Antibody Fv variants against cell division protein SepF

Target sequence: EEAIEPVIQNKKNNKVVNIHTSSSAKVTITKPVAYEEATEICDALKNRRIVLVNTTALEIRIAQRLLDFISGSCYALGGELQEIETGVYILSPSNVEVTNELKSELSSKALFSWTK

Starting Fv, with heavy chain (HC) and light chain (LC) each numbered sequentially: VH: DVQLQESGPSLVKPSQTLSLTCSVTGDSITNRRWSWIRKFPGNRLEYMGFVVDDEFAYYNPSLKSRISITRDTSKNQYYLDLNSVTTEDTATYYCANMGLEYWGQGTLVTVSA VL: DIVLTQSPATLSVTPGNSVSLSCRASQSIDDSLHWYQQKSHESPRLLIKYADELESGIPSRFSGSGSGTDFTLSINSVETEDFGMYFCQQLYSPPYTFGGGTKLEIK

Predicted complex (target, then binder):
Amino acid sequence: EEAIEPVIQNKKNNKVVNIHTSSSAKVTITKPVAYEEATEICDALKNRRIVLVNTTALEIRIAQRLLDFISGSCYALGGELQEIETGVYILSPSNVEVTNELKSELSSKALFSWTK
Amino acid sequence: DVQLQESGPSLVKPSQTLSLTCSVTGDSITNRRWSWIRKFPGNRLEYMGFVVDDEFAYYNPSLKSRISITRDTSKNQYYLDLNSVTTEDTATYYCANMGLEYWGQGTLVTVSA
Amino acid sequence: DIVLTQSPATLSVTPGNSVSLSCRASQSIDDSLHWYQQKSHESPRLLIKYADELESGIPSRFSGSGSGTDFTLSINSVETEDFGMYFCQQLYSPPYTFGGGTKLEIK
Repeated sequence: EEAIEPVIQNKKNNKVVNIHTSSSAKVTITKPVAYEEATEICDALKNRRIVLVNTTALEIRIAQRLLDFISGSCYALGGELQEIETGVYILSPSNVEVTNELKSELSSKALFSWTK
Repeated sequence: DVQLQESGPSLVKPSQTLSLTCSVTGDSITNRRWSWIRKFPGNRLEYMGFVVDDEFAYYNPSLKSRISITRDTSKNQYYLDLNSVTTEDTATYYCANMGLEYWGQGTLVTVSA
Repeated sequence: DIVLTQSPATLSVTPGNSVSLSCRASQSIDDSLHWYQQKSHESPRLLIKYADELESGIPSRFSGSGSGTDFTLSINSVETEDFGMYFCQQLYSPPYTFGGGTKLEIK
């Protein structure tokens, strides 16, 4: 049954959304709560996936450590890390261009409810 | 300049839902993340959870599915609902921002038949 | 959950003397530890952020040290307004647990 409250449970929710772009791209959306989730994020990048990382559920110093980790991994893998909203980042593989249209669509989806 | 104030009942019967409101002044609640903490008799503090936005809240596993933390940006308030309370839920309840720089004054809630 | 063990549970001190309060974590939490003071009938007050960063408005007689698993709050020349409860809290991984507290009381 549909939940009335906008509150998501205390488990990691990885969403895969289809984006209306010139190619059918799948983006993994994550909102980590612990530093240890950084390795899963980098594994997705290693597997050539676009990953949206919302750091706003992390304590601020831990968020910085996670960003440092994924930034270094991103460099090593030839990918790109871009902030699309305050505390929200997109990781893209080396052969994927992240357009302003894509950033705008992802920002919209990252901030809005996915119900209905 | 940020101020928080808890409000709600001071007495709740077992098996009922404890509902508290935190009113925030001096900042928009959309600018920060907000927590509930409680202090049991005997000076034990428990971090209950936090709310980030309308989609996401974190809850201490010790409270499982009994807890809900929500917000209402039009009233600049956020809320605690704790279901199926027992006498063990008797505590002073505090609202605070996630970094815990700003705390409300606390409200004692007694769960008693 | 990360367990924080504070010792001693009670510390009696004559004003003017210096004290140290201990907080030990069950796993490494780097420097993600805050210290709070709570006096009777008041809300907790943040003293030290991230193990050793003094919060604005807190007297310089308070200081913090440590990293990893062992942390210390030091109060040089304790004053009468310093008596009360002291708590540590980790912010490394949720739930953001608190220590059991140390009561600082007049000797």

All structures and binding changes here were computed predictions, not measurements.

1. HC F56->T, HC Y59->F and LC Y50->V gave a predicted binder far poorer than the starting design. HC F56 had rested against target K31, V33 and A57, LC Y50 had engaged target E59 and R61, and HC Y59 had only grazed target N10. No reliable pose emerged, possibly because two interface rings became short side chains at once.

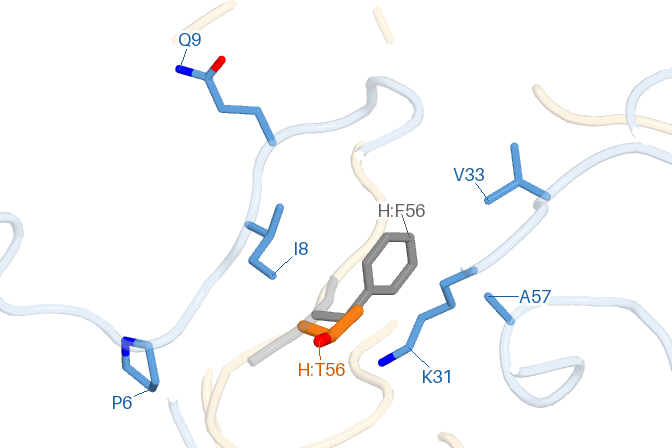
HC F56->T overlaid on the earlier pose near target K31, V33 and A57, with the old side chain gray, the new orange and the target blue. Each close-up shows one of several predicted models, with close polar atoms joined by dashes; the text follows the consensus of the predictions, so the two can differ.

2. The predicted outcome of HC R33->F and HC V52->L was a large loss. The arginine had hydrogen-bonded to the backbone of target T56 and L58, while the valine lay against target T56 and A57. Phenylalanine cannot donate those bonds, which may explain why the variant could not be placed confidently.

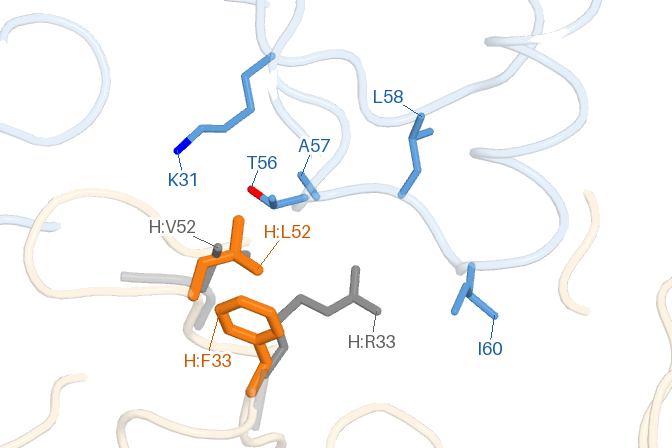
HC R33->F and V52->L overlaid on the earlier pose near target T56, A57 and L58.

3. The form with HC E55->K and LC Y50->W was predicted to perform better than the start and became the current lead. HC 55 traded contact with target S113 for a salt bridge to target E85. LC W50 still covered target E59 and R61 but lacked tyrosine's hydrogen bond. The pose shifted: HC F56 left target K31 and met target V88 and W114, while that lysine lost its bridge to HC D53 and bonded to the HC A57 backbone. Neither replacement could be credited alone.

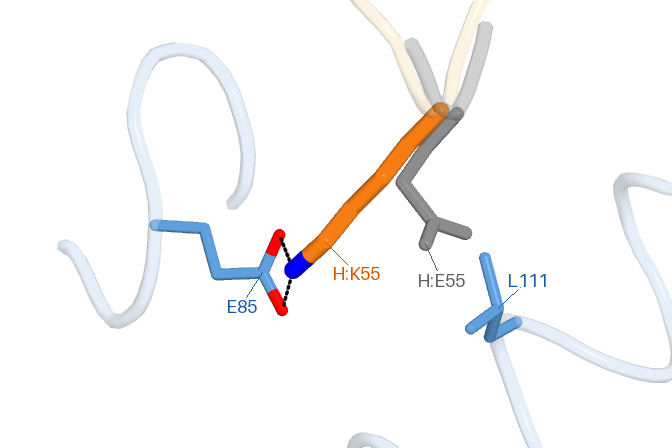
HC E55->K near target E85 and L111, with the earlier binder overlaid on the variant's pose.

4. HC Y58->D, LC S93->E and LC P94->E seemed to hurt modelled binding badly, leaving no dependable pose. HC Y58 and LC P94 had both touched target A57, and LC S93 had bonded to the target V33 backbone. Three carboxylates probably suited this largely nonpolar patch poorly.

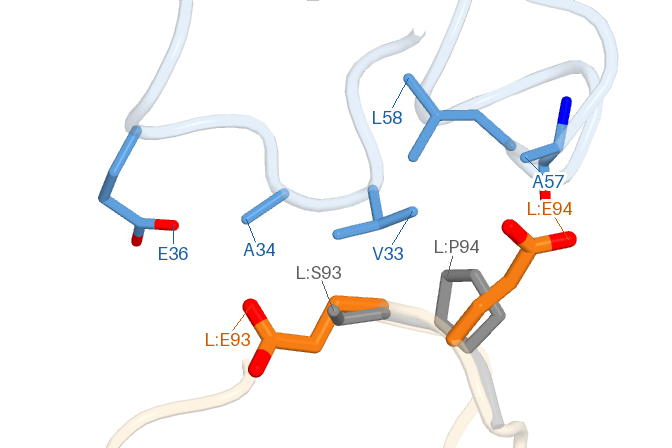
LC S93->E and P94->E overlaid on the earlier pose near target V33, E36 and A57.

5. LC Y92->I with LC S93->D made a much poorer predicted binder than the current lead. The original residues had hydrogen-bonded to target E36 and the target V33 backbone, respectively. The new contacts were uncertain, but removing both hydroxyls and adding an acid near a glutamate plausibly contributed.

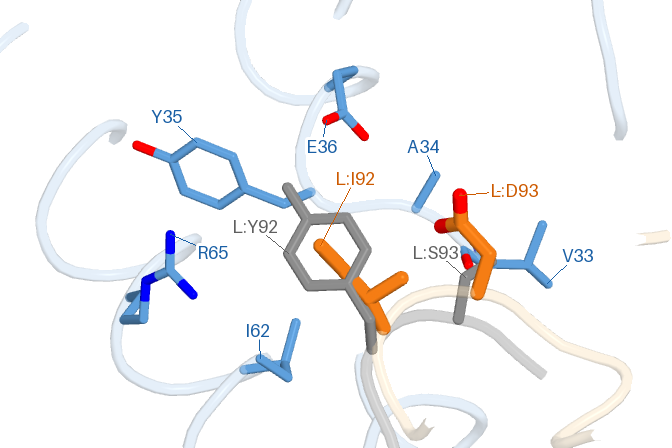
LC Y92->I and S93->D overlaid on the earlier pose near target V33 and E36.

6. For HC F56->N with LC Y92->H, the computed outcome was a loss. Asparagine bonded to target K31 and T56 and still touched target W114, but gave up target V88 and L111. Histidine kept the hydrogen bond to target E36 without tyrosine's packing. The lost packing may have outweighed the new bonds.

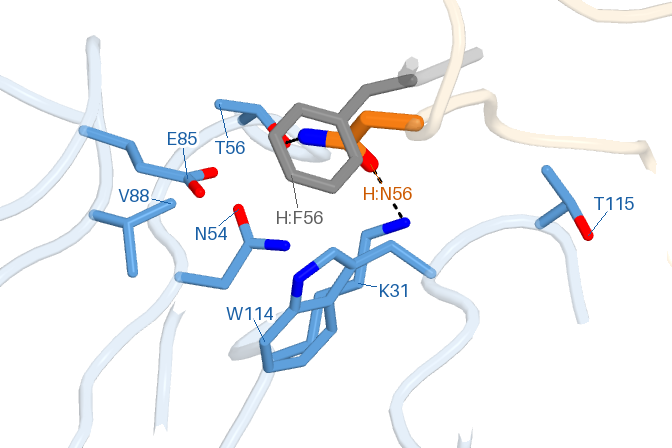
HC F56->N beside target K31, T56 and W114.

7. The form with LC W50->Y and LC Y92->A performed far worse than the current lead in the prediction. LC Y50 regained its hydrogen bond to target E59, but LC A92 lost target E36 and merely brushed target V33, A34 and I62. Truncating LC Y92 seemed the likelier cause, although it was not tested alone.

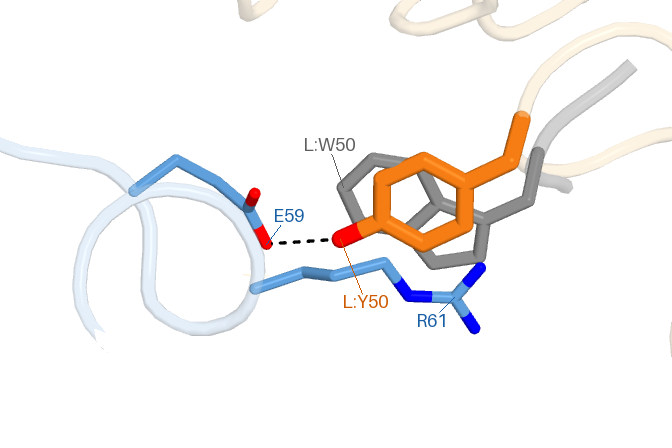
LC W50->Y beside target E59 and R61.

8. HC F50->M, HC A57->S and LC Y96->H appeared to damage predicted binding severely, and no trustworthy complex formed. HC F50 had covered target T56 and A57, and the HC A57 backbone had bonded to target K31. LC Y96 had hydrogen-bonded to the backbone of target A57 and E59, which the shorter histidine perhaps could not reach.

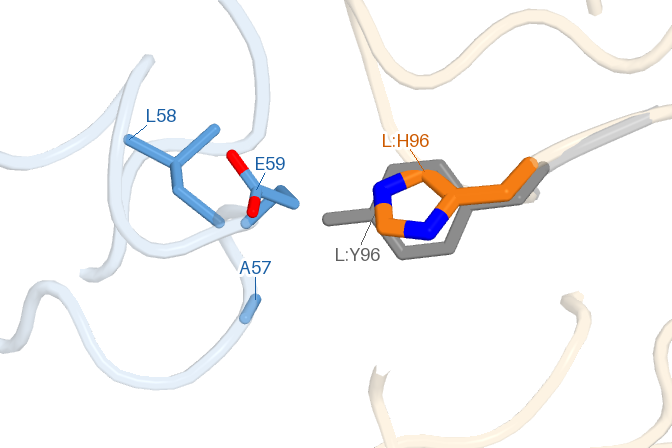
LC Y96->H overlaid on the earlier pose near target A57, L58 and E59.

9. With HC R33->D, HC F50->I and HC Y58->N, the Fv was expected to bind far more poorly than the current lead. All three original residues had gripped the target loop at T56 and A57. Reversing a charge and removing two rings probably dismantled that grip, though the pose was too uncertain to tell.

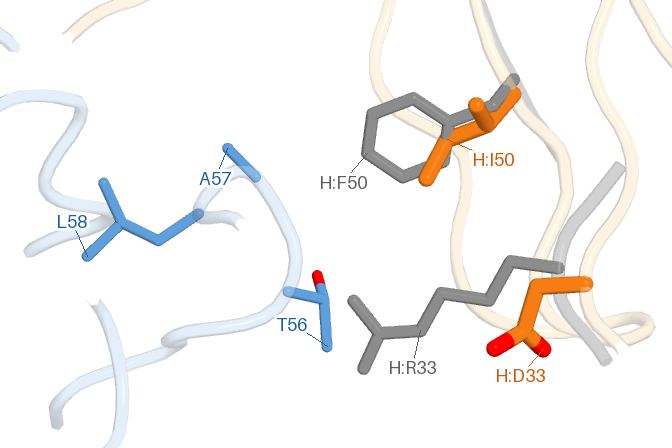
HC R33->D and F50->I overlaid on the earlier pose near target T56 and A57.

10. The modelled result of HC R33->I and LC S93->R was a large loss, without a credible pose. These positions had bonded to the target backbone at T56 and V33, respectively. Isoleucine has no side-chain donor, and arginine may have been too long to stand in for serine.

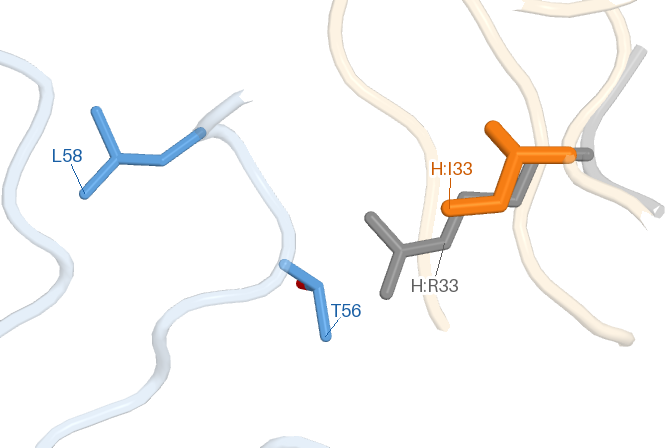
HC R33->I overlaid on the earlier pose near target T56 and L58.

11. The form with HC F50->H, HC F56->D and LC W50->Y was predicted to outperform the current lead, and all three replacements were carried forward. Histidine stayed against target A57 and added a bond to the target T56 backbone. Aspartate exchanged contact with target V88 and L111 for a salt bridge to target K31 and hydrogen bonds to target N54 and T56. LC Y50 bonded to target E59 again. Together, these polar pairings apparently outweighed the loss of the bridge between HC K55 and target E85.

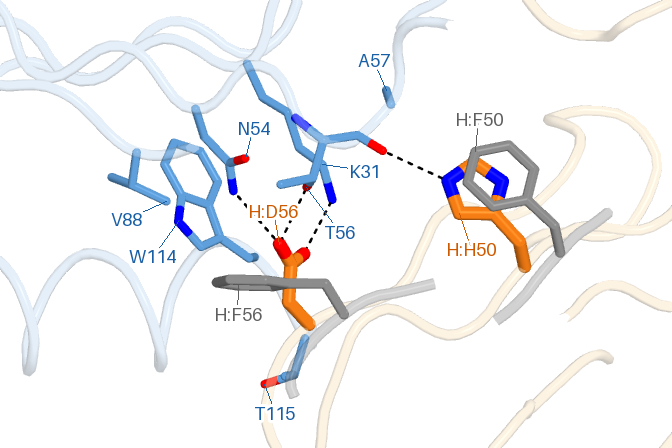
HC F50->H and F56->D beside target K31, N54, T56 and A57.

12. LC D30->E, LC E53->W and LC P94->V seemed to hurt predicted binding. LC E30 preserved the salt bridge to target R65, and LC V94 added a backbone bond to target V33. However, LC W53 made no lasting contact, and LC D31 took over the bridge to target R61. LC S93 and LC Y96 also lost their bonds to the target backbone, a possible source of the decline.

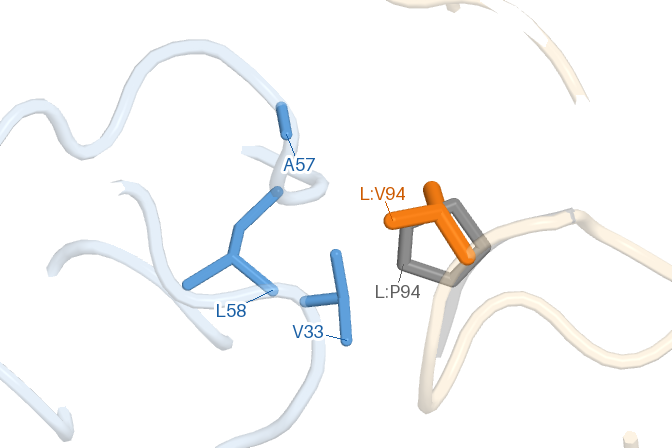
LC P94->V beside target V33 and A57.

13. HC V52->P, LC D31->G and LC Y96->K yielded a far poorer predicted binder than the current lead, with no settled placement. HC V52 had touched target T56, whereas LC D31 had lacked a steady partner. Proline and glycine may have disturbed their loops, and flexible lysine may have failed to reproduce tyrosine's bonds to the target backbone.

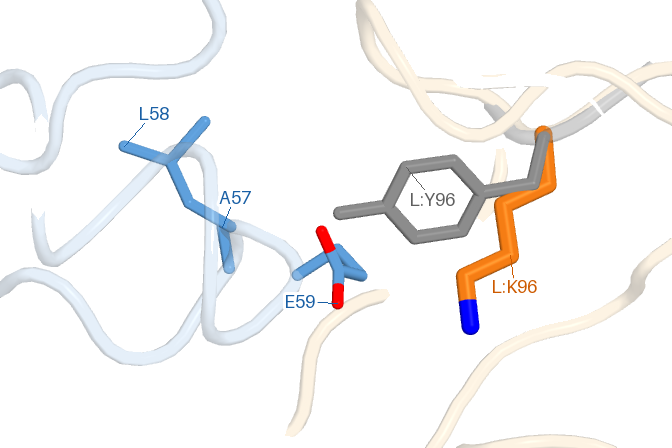
LC Y96->K overlaid on the earlier pose near target A57, L58 and E59.

14. The outcome of HC K55->I, HC D56->Y and LC Y50->L for predicted engagement was a large loss. HC K55 had leaned on target L111. The new contacts could not be established, but removing the charge facing target K31 and the hydroxyl facing target E59 offered a plausible explanation.

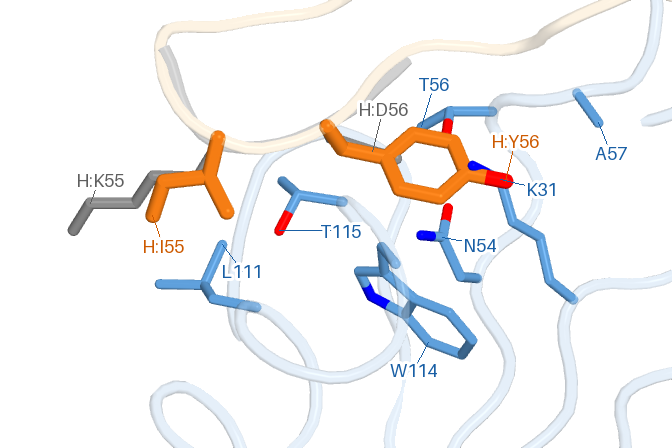
HC K55->I and D56->Y overlaid on the earlier pose near target K31, N54 and L111.

15. The form with HC Y58->I, LC L91->M and LC S93->A was computed to perform much worse than the current lead, and its pose was unreliable. HC Y58 had lain against target A57, and LC L91 against target E59. Reshaping both while deleting the serine hydroxyl that bonded to target V33 may have spoiled a close fit.

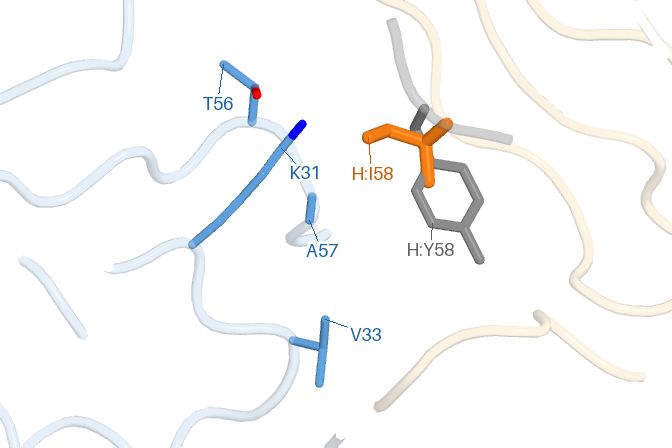
HC Y58->I near target V33, T56 and A57.

16. HC K55->L, LC Y50->F and LC Y96->R looked very harmful to modelled binding. Besides changing the residue against target L111, they removed the two hydroxyls that had bonded to the target loop at A57 and E59. Arginine apparently did not compensate despite the nearby glutamate, and no convincing pose was found.

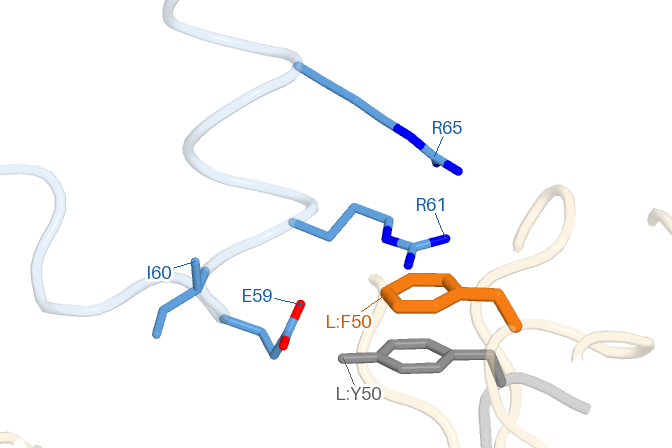
LC Y50->F near target E59 and R61.

17. HC K55->V, HC D56->W and LC L91->R produced a poorer predicted binder than the current lead. Valine met target S108 and F112, and arginine added a salt bridge to target E59. Tryptophan lay against target N54 and L111 but forfeited aspartate's salt bridge and hydrogen bonds, which probably mattered more than the gains.

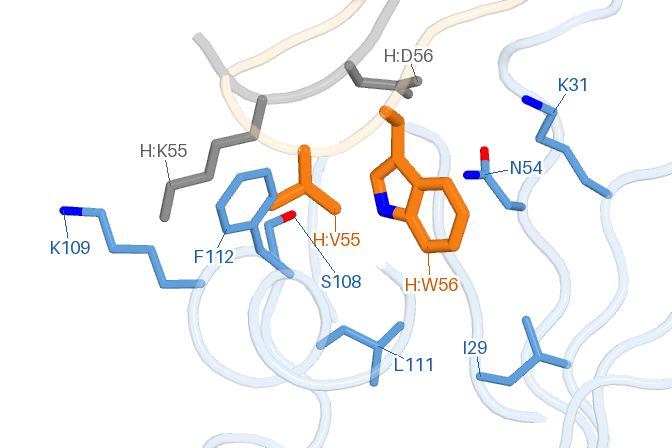
HC K55->V and D56->W beside target N54, S108, L111 and F112.

18. The predicted effect of LC Y50->E and LC Y96->D was a large loss, leaving the binding geometry undetermined. Both tyrosines had hydrogen-bonded to target E59, LC Y96 through that residue's backbone. Two acids in their place probably repelled the glutamate.

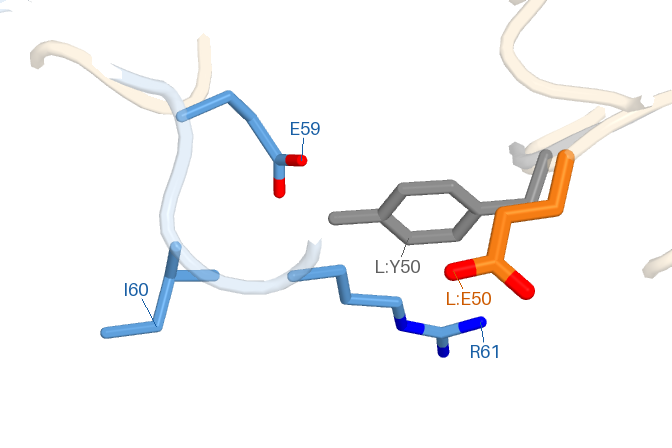
LC Y50->E overlaid on the earlier pose near target E59 and R61.

The best design was variant 11, predicted to bind far better than the start. It carried HC F50->H, HC E55->K and HC F56->D, with LC 50 restored to tyrosine.

Final sequence: VH: DVQLQESGPSLVKPSQTLSLTCSVTGDSITNRRWSWIRKFPGNRLEYMGHVVDDKDAYYNPSLKSRISITRDTSKNQYYLDLNSVTTEDTATYYCANMGLEYWGQGTLVTVSA VL: DIVLTQSPATLSVTPGNSVSLSCRASQSIDDSLHWYQQKSHESPRLLIKYADELESGIPSRFSGSGSGTDFTLSINSVETEDFGMYFCQQLYSPPYTFGGGTKLEIK

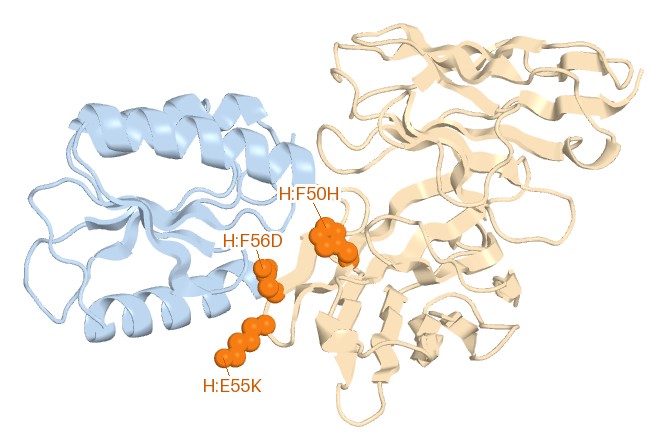
The final complex, with SepF pale blue, the Fv pale orange and side chains differing from the start as orange spheres.

The predictions favored a binder that surrounded the SepF loop from T56 to E59 with hydrogen bonds and close packing. HC R33, HC H50 and LC Y96 supplied polar groups to its backbone, while HC V52, HC Y58, LC L91 and LC P94 supplied nonpolar surface. At HC 56, a short acid facing target K31 and N54 appeared to fit well. HC K55 ended up against target L111, so its earlier salt bridge seemed dispensable.

On the light chain, the favored design placed acids at LC 30 and 53 opposite target R65 and R61, tyrosine at LC 92 against target E36, and serine at LC 93 beside the target V33 backbone. LC 50 accommodated tyrosine or tryptophan over target E59 and R61.

The predictions disfavored variants that replaced HC R33, HC Y58, LC Y92, LC S93 or LC Y96, put acids near target E36 or E59, or exchanged HC D56 for a bulky ring. Because every variant combined replacements, these preferences for individual positions remained inferences.